Client: A methionine lies on a strand of my target, bacterial large ribosomal subunit protein uL24, in a site ringed by lysines. I have a nanobody designed against that site.

The target is: MKIQKNDQIMVLAGKDKGKTGKVTAVYPAKDSVLVEGINVVKRHTKPSSKNPQGGILEIAKPIAASKVMVIDPTSGIPSRVSYTKTKDGKKERAFKPSRYAKVKKA

The starting nanobody, numbered sequentially along its chain, is: QVQLVETGGGLVQAGGSLRLSCAASGNTSNIRDRGWYRQAPGKQRELVAAIFSGGNISYADSVQGRFTISRDNAKNAVYLQMNSLTPEDTAVYFCNALEISLSEDLDATAYWGQGTQVTVSS

A model of the two together, with the target as the first chain:
Amino acid sequence: MKIQKNDQIMVLAGKDKGKTGKVTAVYPAKDSVLVEGINVVKRHTKPSSKNPQGGILEIAKPIAASKVMVIDPTSGIPSRVSYTKTKDGKKERAFKPSRYAKVKKA
Amino acid sequence: QVQLVETGGGLVQAGGSLRLSCAASGNTSNIRDRGWYRQAPGKQRELVAAIFSGGNISYADSVQGRFTISRDNAKNAVYLQMNSLTPEDTAVYFCNALEISLSEDLDATAYWGQGTQVTVSS
């Protein structure tokens, strides 16, 4: 999976299009990620021994990895992720600016 | 367009503190994220701290617990309080803003300040 925990991402599509956030969990088997503040739904809960107050909870649900783009931690722009091998033979992520990204100096 | 100006850099002894400020001007209505990056000599620029439009905050592991990012929306400013500084924190610090526009397509534009030098002596 190209996306890692603690990556910053931009949402490309859906109700959260254009929102950003930090990845809090990755689910490689489902090709999905959990992003703080993204894909939040409301759930009615009844009082129980584990949740005696009950009420309405806001729950973030996983979003498909294909619906997000990683923000390159070096350049600060939304970028495509690939893998390259270092001279030591290890894999590391490489970032290339996406078509969505522009960079301007103030 | 958005203009970003950093202030507050300087020379400080190890264990000391500095507070960086970043003022934004221009049309900031579509700015989603504000953040701080740093670049040490001979190294790539790295993210230090970010604050998202919803108020969520992210820190690099190396500064967690020592640095605090904050925002003053009335002044259109972002701050980085840096405590317990070490020589490894020596770098040029850049503030950053990410503009995301949905008007025709999804467009993301990064704006950068010119940078402020922070030097931590032992």

How does it sit?

Consultant: Its CDR3 covers that methionine, target M10, and pairs backbone to backbone with the target's C-terminal stretch. CDR1 and CDR2 lie around target Q8 and T20. Every structure and binding outcome here is a computer prediction, with nothing measured.

Client: All the mutations are in the binder, each trial building on the best design so far and compared with it. What does L106S do in CDR3?

Consultant: Predicted affinity falls sharply. The leucine nestles against target M10, L12, K17 and Y100, and with serine no reliable binding pose emerges. A small polar side chain probably cannot cover this largely hydrophobic patch.

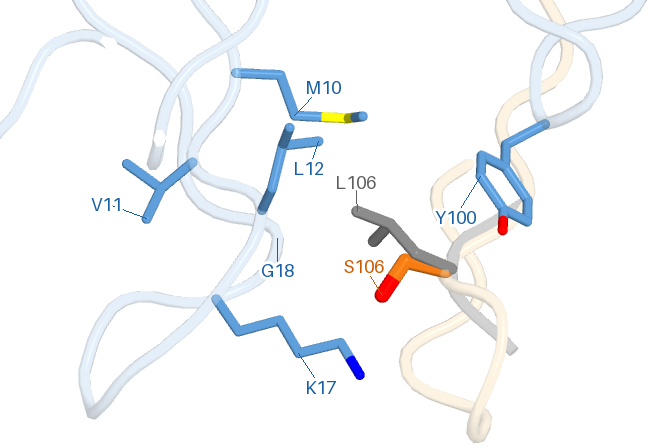
L106S beside target M10, L12, K17 and Y100, with the old side chain gray, the new one orange and target residues blue. The close-ups each come from a single predicted structure, whose polar contacts are dashed; the discussion ignores those that don't recur across predictions.

Client: What about R32Q+T109Y, in CDR1 and CDR3?

Consultant: The predicted effect is positive, and both mutations carry forward. Binder residue 32 only grazes the target before and after. Threonine 109 touches target K104, whereas tyrosine spreads across K102, V103 and K104. A ring lying along lysine's hydrocarbon chain may help, as may shedding a positive charge near so many lysines, but the two changes cannot be separated.

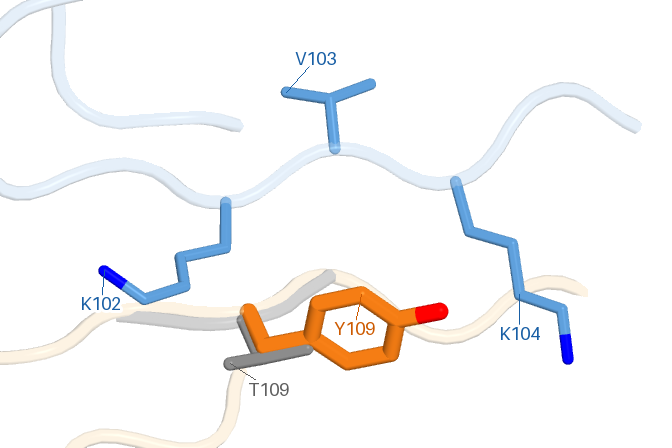
T109Y with target K102, V103 and K104.

Client: And L98F+I100R, both in CDR3?

Consultant: Predicted affinity drops steeply. Binder L98 rests on target I71, and binder I100 on target M10 and G18; the variant has no trustworthy pose. Arginine may be unwelcome on the methionine, or phenylalanine may crowd its surroundings.

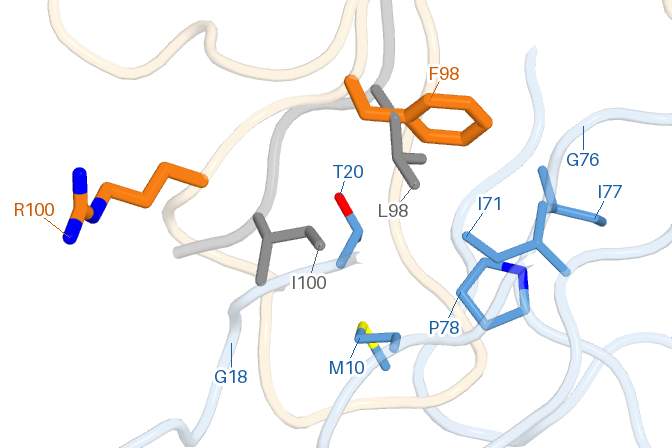
L98F+I100R laid onto the earlier design's pose, near target M10, G18 and I71.

Client: How does A50N fare in CDR2?

Consultant: Predicted affinity rises, so it joins the best design so far. Alanine hardly reaches target Q8, while asparagine lies against it and forms a hydrogen bond, a natural pairing of amides that likely explains the gain. Binder F52 also picks up target K22, although framework contacts with target P73 and G76 are lost.

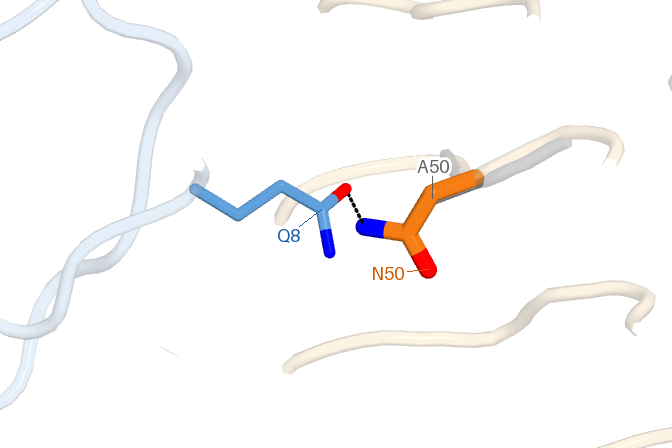
A50N with target Q8.

Client: What happens with L106P+D107N in CDR3?

Consultant: The predicted effect is strongly negative. The leucine's contacts around target M10 and the aspartate's with target K102 give way to an uncertain pose. Proline shortens the hydrophobic reach and constrains the backbone, a plausible cause, though the asparagine may contribute.

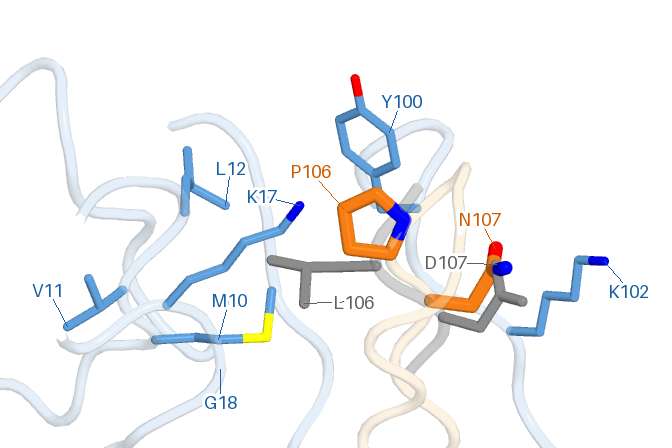
L106P+D107N near target M10, L12, Y100 and K102.

Client: And E104K+Y111F, in the same loop?

Consultant: Predicted affinity holds steady, and neither is kept. Binder residue 104 has no lasting target contact with either charge. Phenylalanine 111 settles against target K104, which the tyrosine only brushes in the best design so far, but that brings no evident benefit.

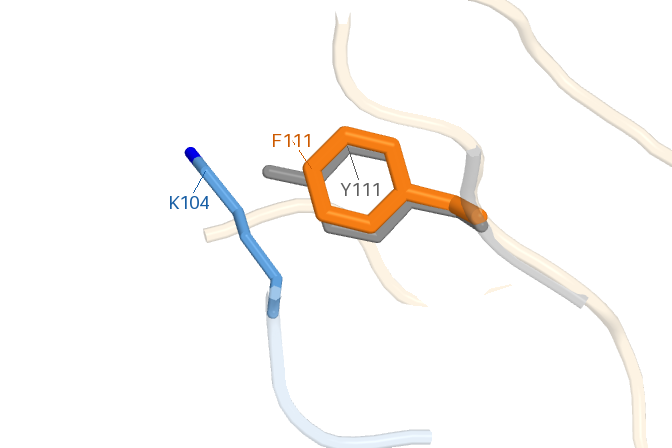
Y111F with target K104.

Client: What of L102Y+Y109F, also in CDR3?

Consultant: The predicted effect is neutral, so the design stays put. Binder L102 leans on target K17; tyrosine keeps that, adds G18 and hydrogen-bonds to the K17 backbone. Binder D105 also gains a salt bridge to K17. Phenylalanine 109 retains target K102 and K104 but loses V103. Gains and losses may cancel, or all may be minor.

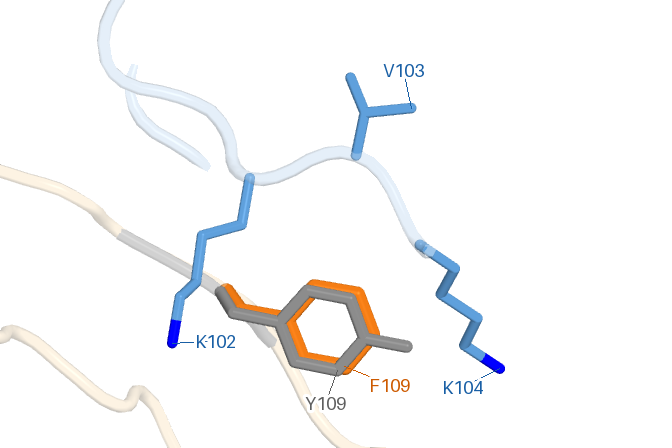
Y109F with target K102, V103 and K104.

Client: How about D33L+A108N, in CDR1 and CDR3?

Consultant: Predicted affinity falls a long way. Binder D33 hydrogen-bonds to target T20, which leucine cannot do and only skims. Asparagine 108 preserves the backbone bonds to target Y100 and K102 but loses alanine's fit against P78. The pose shifts, and binder D105 loses its salt bridge to target R99. Either mutation could be responsible.

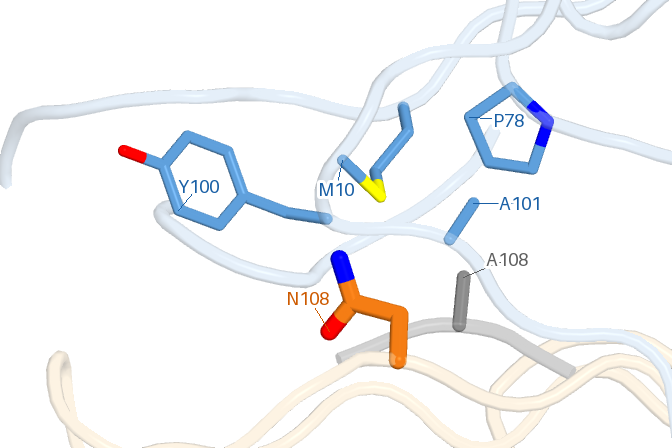
A108N near target M10, P78 and Y100.

Client: What does D107Y do in CDR3?

Consultant: It leaves predicted affinity about level and is not adopted. Both side chains lie against target K102, suggesting that the negative charge is dispensable. The salt bridge from binder D105 to target R99 also disappears without a net cost.

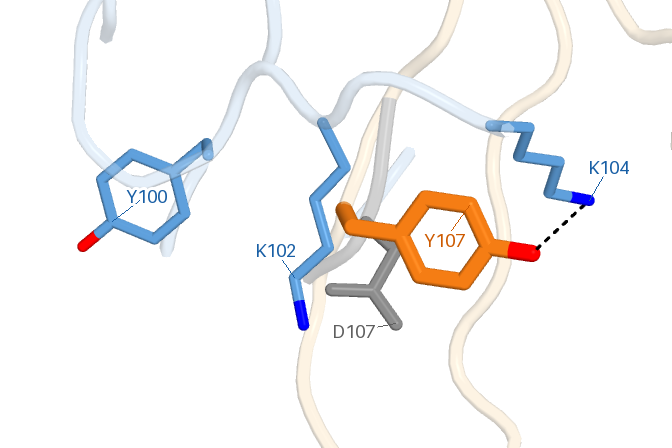
D107Y near target Y100, K102 and K104.

Client: And F52S+S53D in CDR2?

Consultant: The predicted effect is negative. Binder F52 covers target Q8, T20, G21 and K22, whereas serine scarcely meets T20. Residue 53 goes from a faint touch to no steady contact, and binder N50 stops packing against Q8. Losing the ring is the likelier cause, despite a new hydrogen bond from binder N56 to the target E36 backbone.

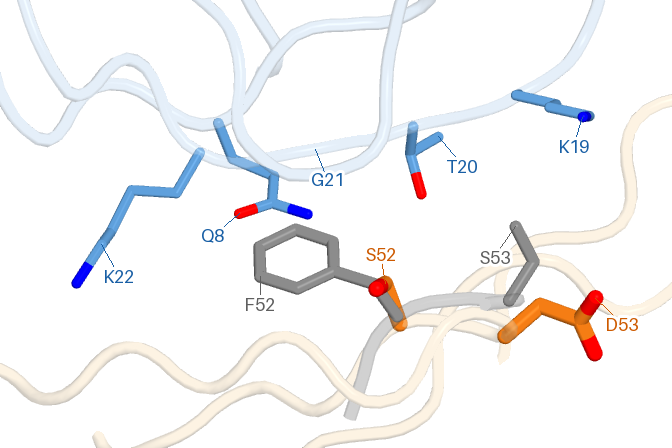
F52S+S53D near target Q8, T20, G21 and K22.

Client: What about Y109D in CDR3?

Consultant: Predicted affinity plunges. Tyrosine spans target K102, V103 and K104, but aspartate leaves no dependable pose. An acid might seem ideal between lysines, yet this spot apparently favors nonpolar surface, which even the original threonine partly supplies.

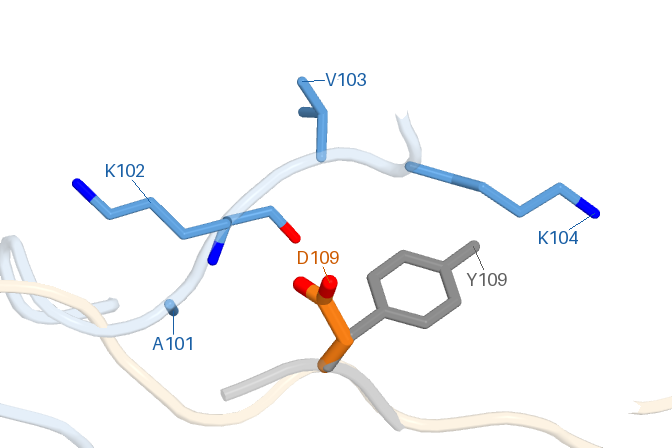
Y109D laid onto the earlier design's pose, near target K102, V103 and K104.

Client: And E99A, in that loop too?

Consultant: Predicted affinity is essentially unchanged, and glutamate stays. Neither residue holds a steady target contact here, which probably explains the tolerance. Binder Y111 gains contact with target K104, to no clear effect.

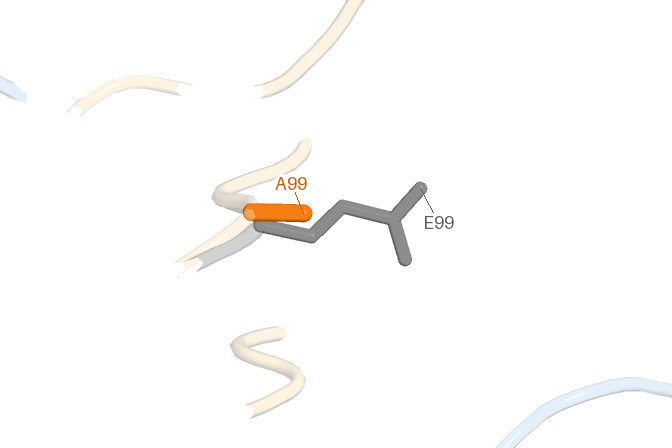
E99A, with no target residue close enough to be drawn.

Client: How does F52W fare in CDR2?

Consultant: The predicted effect is heavily negative. Tryptophan lies on target K19 and T20, giving up phenylalanine's contacts with Q8, G21 and K22, and binder D33 no longer packs against T20. The larger ring seemingly cannot take the same seat over the glycine.

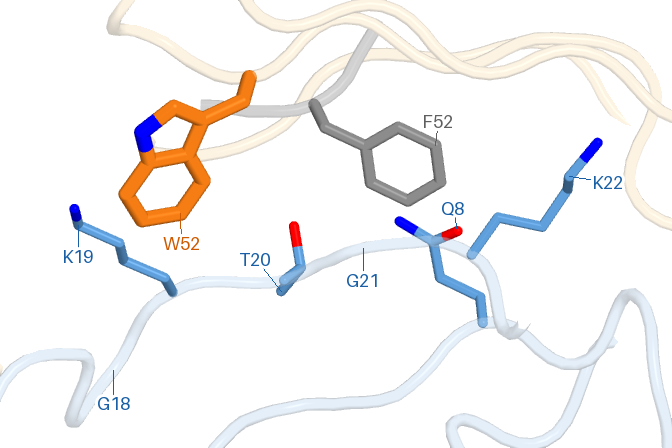
F52W near target Q8, K19, T20, G21 and K22.

Client: What happens with L98G+L106M in CDR3?

Consultant: Predicted affinity falls markedly. In the best design so far, binder L98 lightly touches target T20, I71 and G76, and L106 fills the patch by M10. The variant's placement is unreliable. Glycine may loosen the loop, or flexible methionine may fit less well than branched leucine.

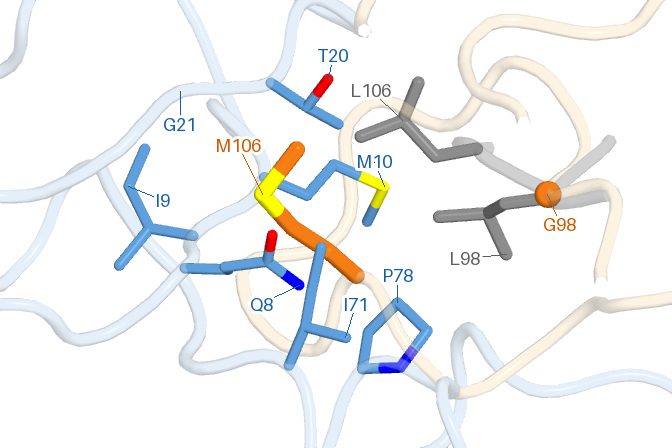
L98G+L106M laid onto the earlier design's pose, near target M10, T20, I71 and P78.

Client: And F52G+D105Q, in CDR2 and CDR3?

Consultant: There is a large fall in predicted affinity. Glycine abandons all of the ring's contacts, and glutamine trades the salt bridge to target R99 for a graze of target Y100. Binder N50, N56 and L102 lose packing too, and new hydrogen bonds to the target backbone do not compensate. Since the bridge disappears harmlessly with D107Y, I suspect the missing ring.

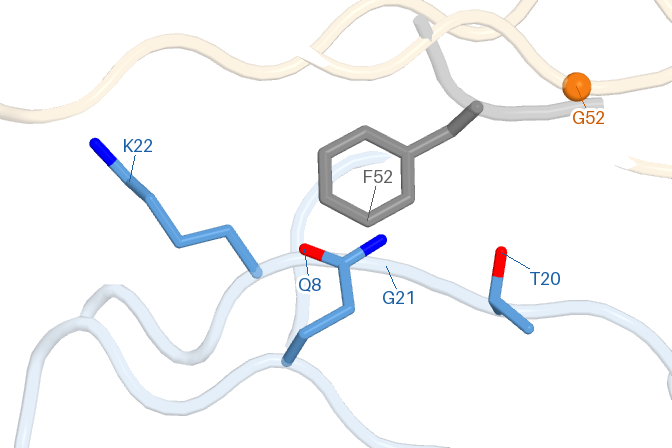
F52G near target Q8, T20, G21 and K22.

Client: What does D33W do in CDR1?

Consultant: Its predicted effect is severely negative. Aspartate sits against target T20 and hydrogen-bonds to it, while tryptophan yields no convincing pose. The bulky ring probably cannot fit this polar contact.

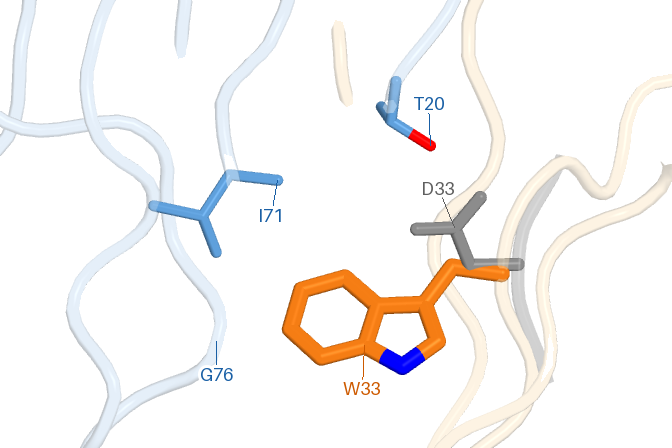
D33W near target T20, I71 and G76.

Client: What about D33Q+D105G, in CDR1 and CDR3?

Consultant: Predicted affinity rises, making this the best design so far. Glutamine keeps the hydrogen bond to target T20 and reaches Q8 with another. Glycine gives up the bridge to target R99 and just brushes K17, while binder Y37 and L98 settle against target G76 and I71, respectively. The longer polar side chain is an appealing explanation, but added loop freedom could contribute.

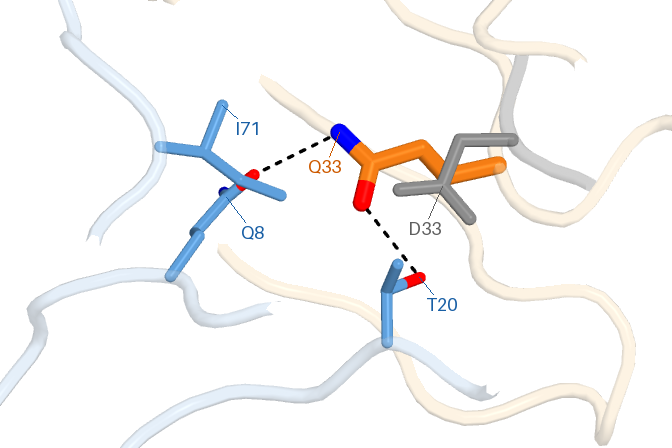
D33Q with target Q8, T20 and I71.

Client: And N56D+L106F, in CDR2 and CDR3?

Consultant: The predicted effect is strongly negative. Asparagine 56 lies against target E36, so aspartate puts like charges together. Phenylalanine 106 keeps target M10, L12 and Y100 but swaps K17 for M69, and binder contacts with target K22, K102 and V103 are lost. Repulsion, altered fit or both may be at work.

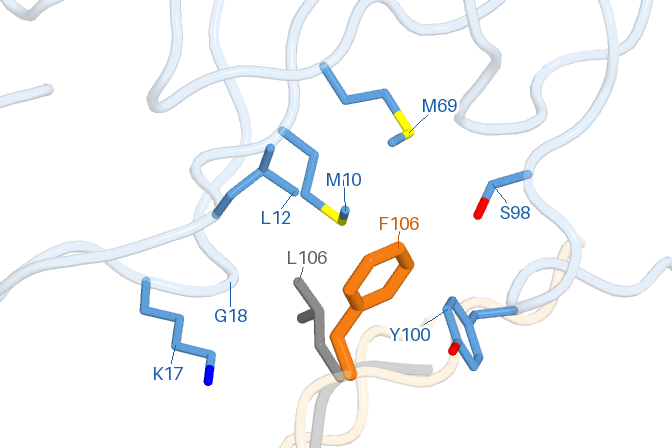
L106F near target M10, L12, K17, M69 and Y100.

Client: Which design comes out best overall?

Consultant: The one carrying R32Q+D33Q+A50N+D105G+T109Y. Its predicted affinity is far above the starting design's, and its interface is modelled with confidence.

Its sequence is: QVQLVETGGGLVQAGGSLRLSCAASGNTSNIQQRGWYRQAPGKQRELVANIFSGGNISYADSVQGRFTISRDNAKNAVYLQMNSLTPEDTAVYFCNALEISLSEGLDAYAYWGQGTQVTVSS

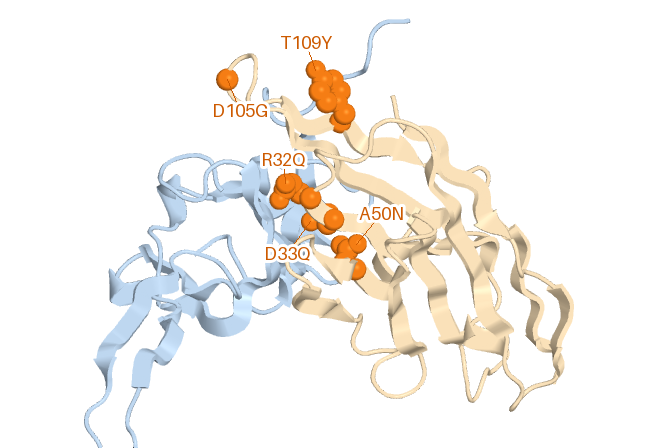
The final complex, with the target pale blue, the binder pale orange and side chains that differ from the start as orange spheres.

Client: So what does this target want from a binder?

Consultant: The predictions favor aliphatic cover around target M10, supplied by binder L106 and I100. Every variant replacing that leucine fares much worse, though only serine is tested alone. They favor phenylalanine at binder 52 over target T20 and G21, and amides at 33 and 50 that hydrogen-bond to target Q8, with 33 also reaching T20. Along the target's C-terminal stretch, they favor backbone pairing through binder A108 and an aromatic ring at 109 across target K102 to K104.

Binder positions 99, 104, 105 and 107 look more forgiving. Avoid tryptophan at 33 or 52, serine at 106 and aspartate at 109. On evidence from paired mutations, also be wary of small residues at 52, arginine at 100 and an acid facing target E36. For all the target's lysines, the predictions favor close fit and well-placed hydrogen bonds over simply adding opposite charge.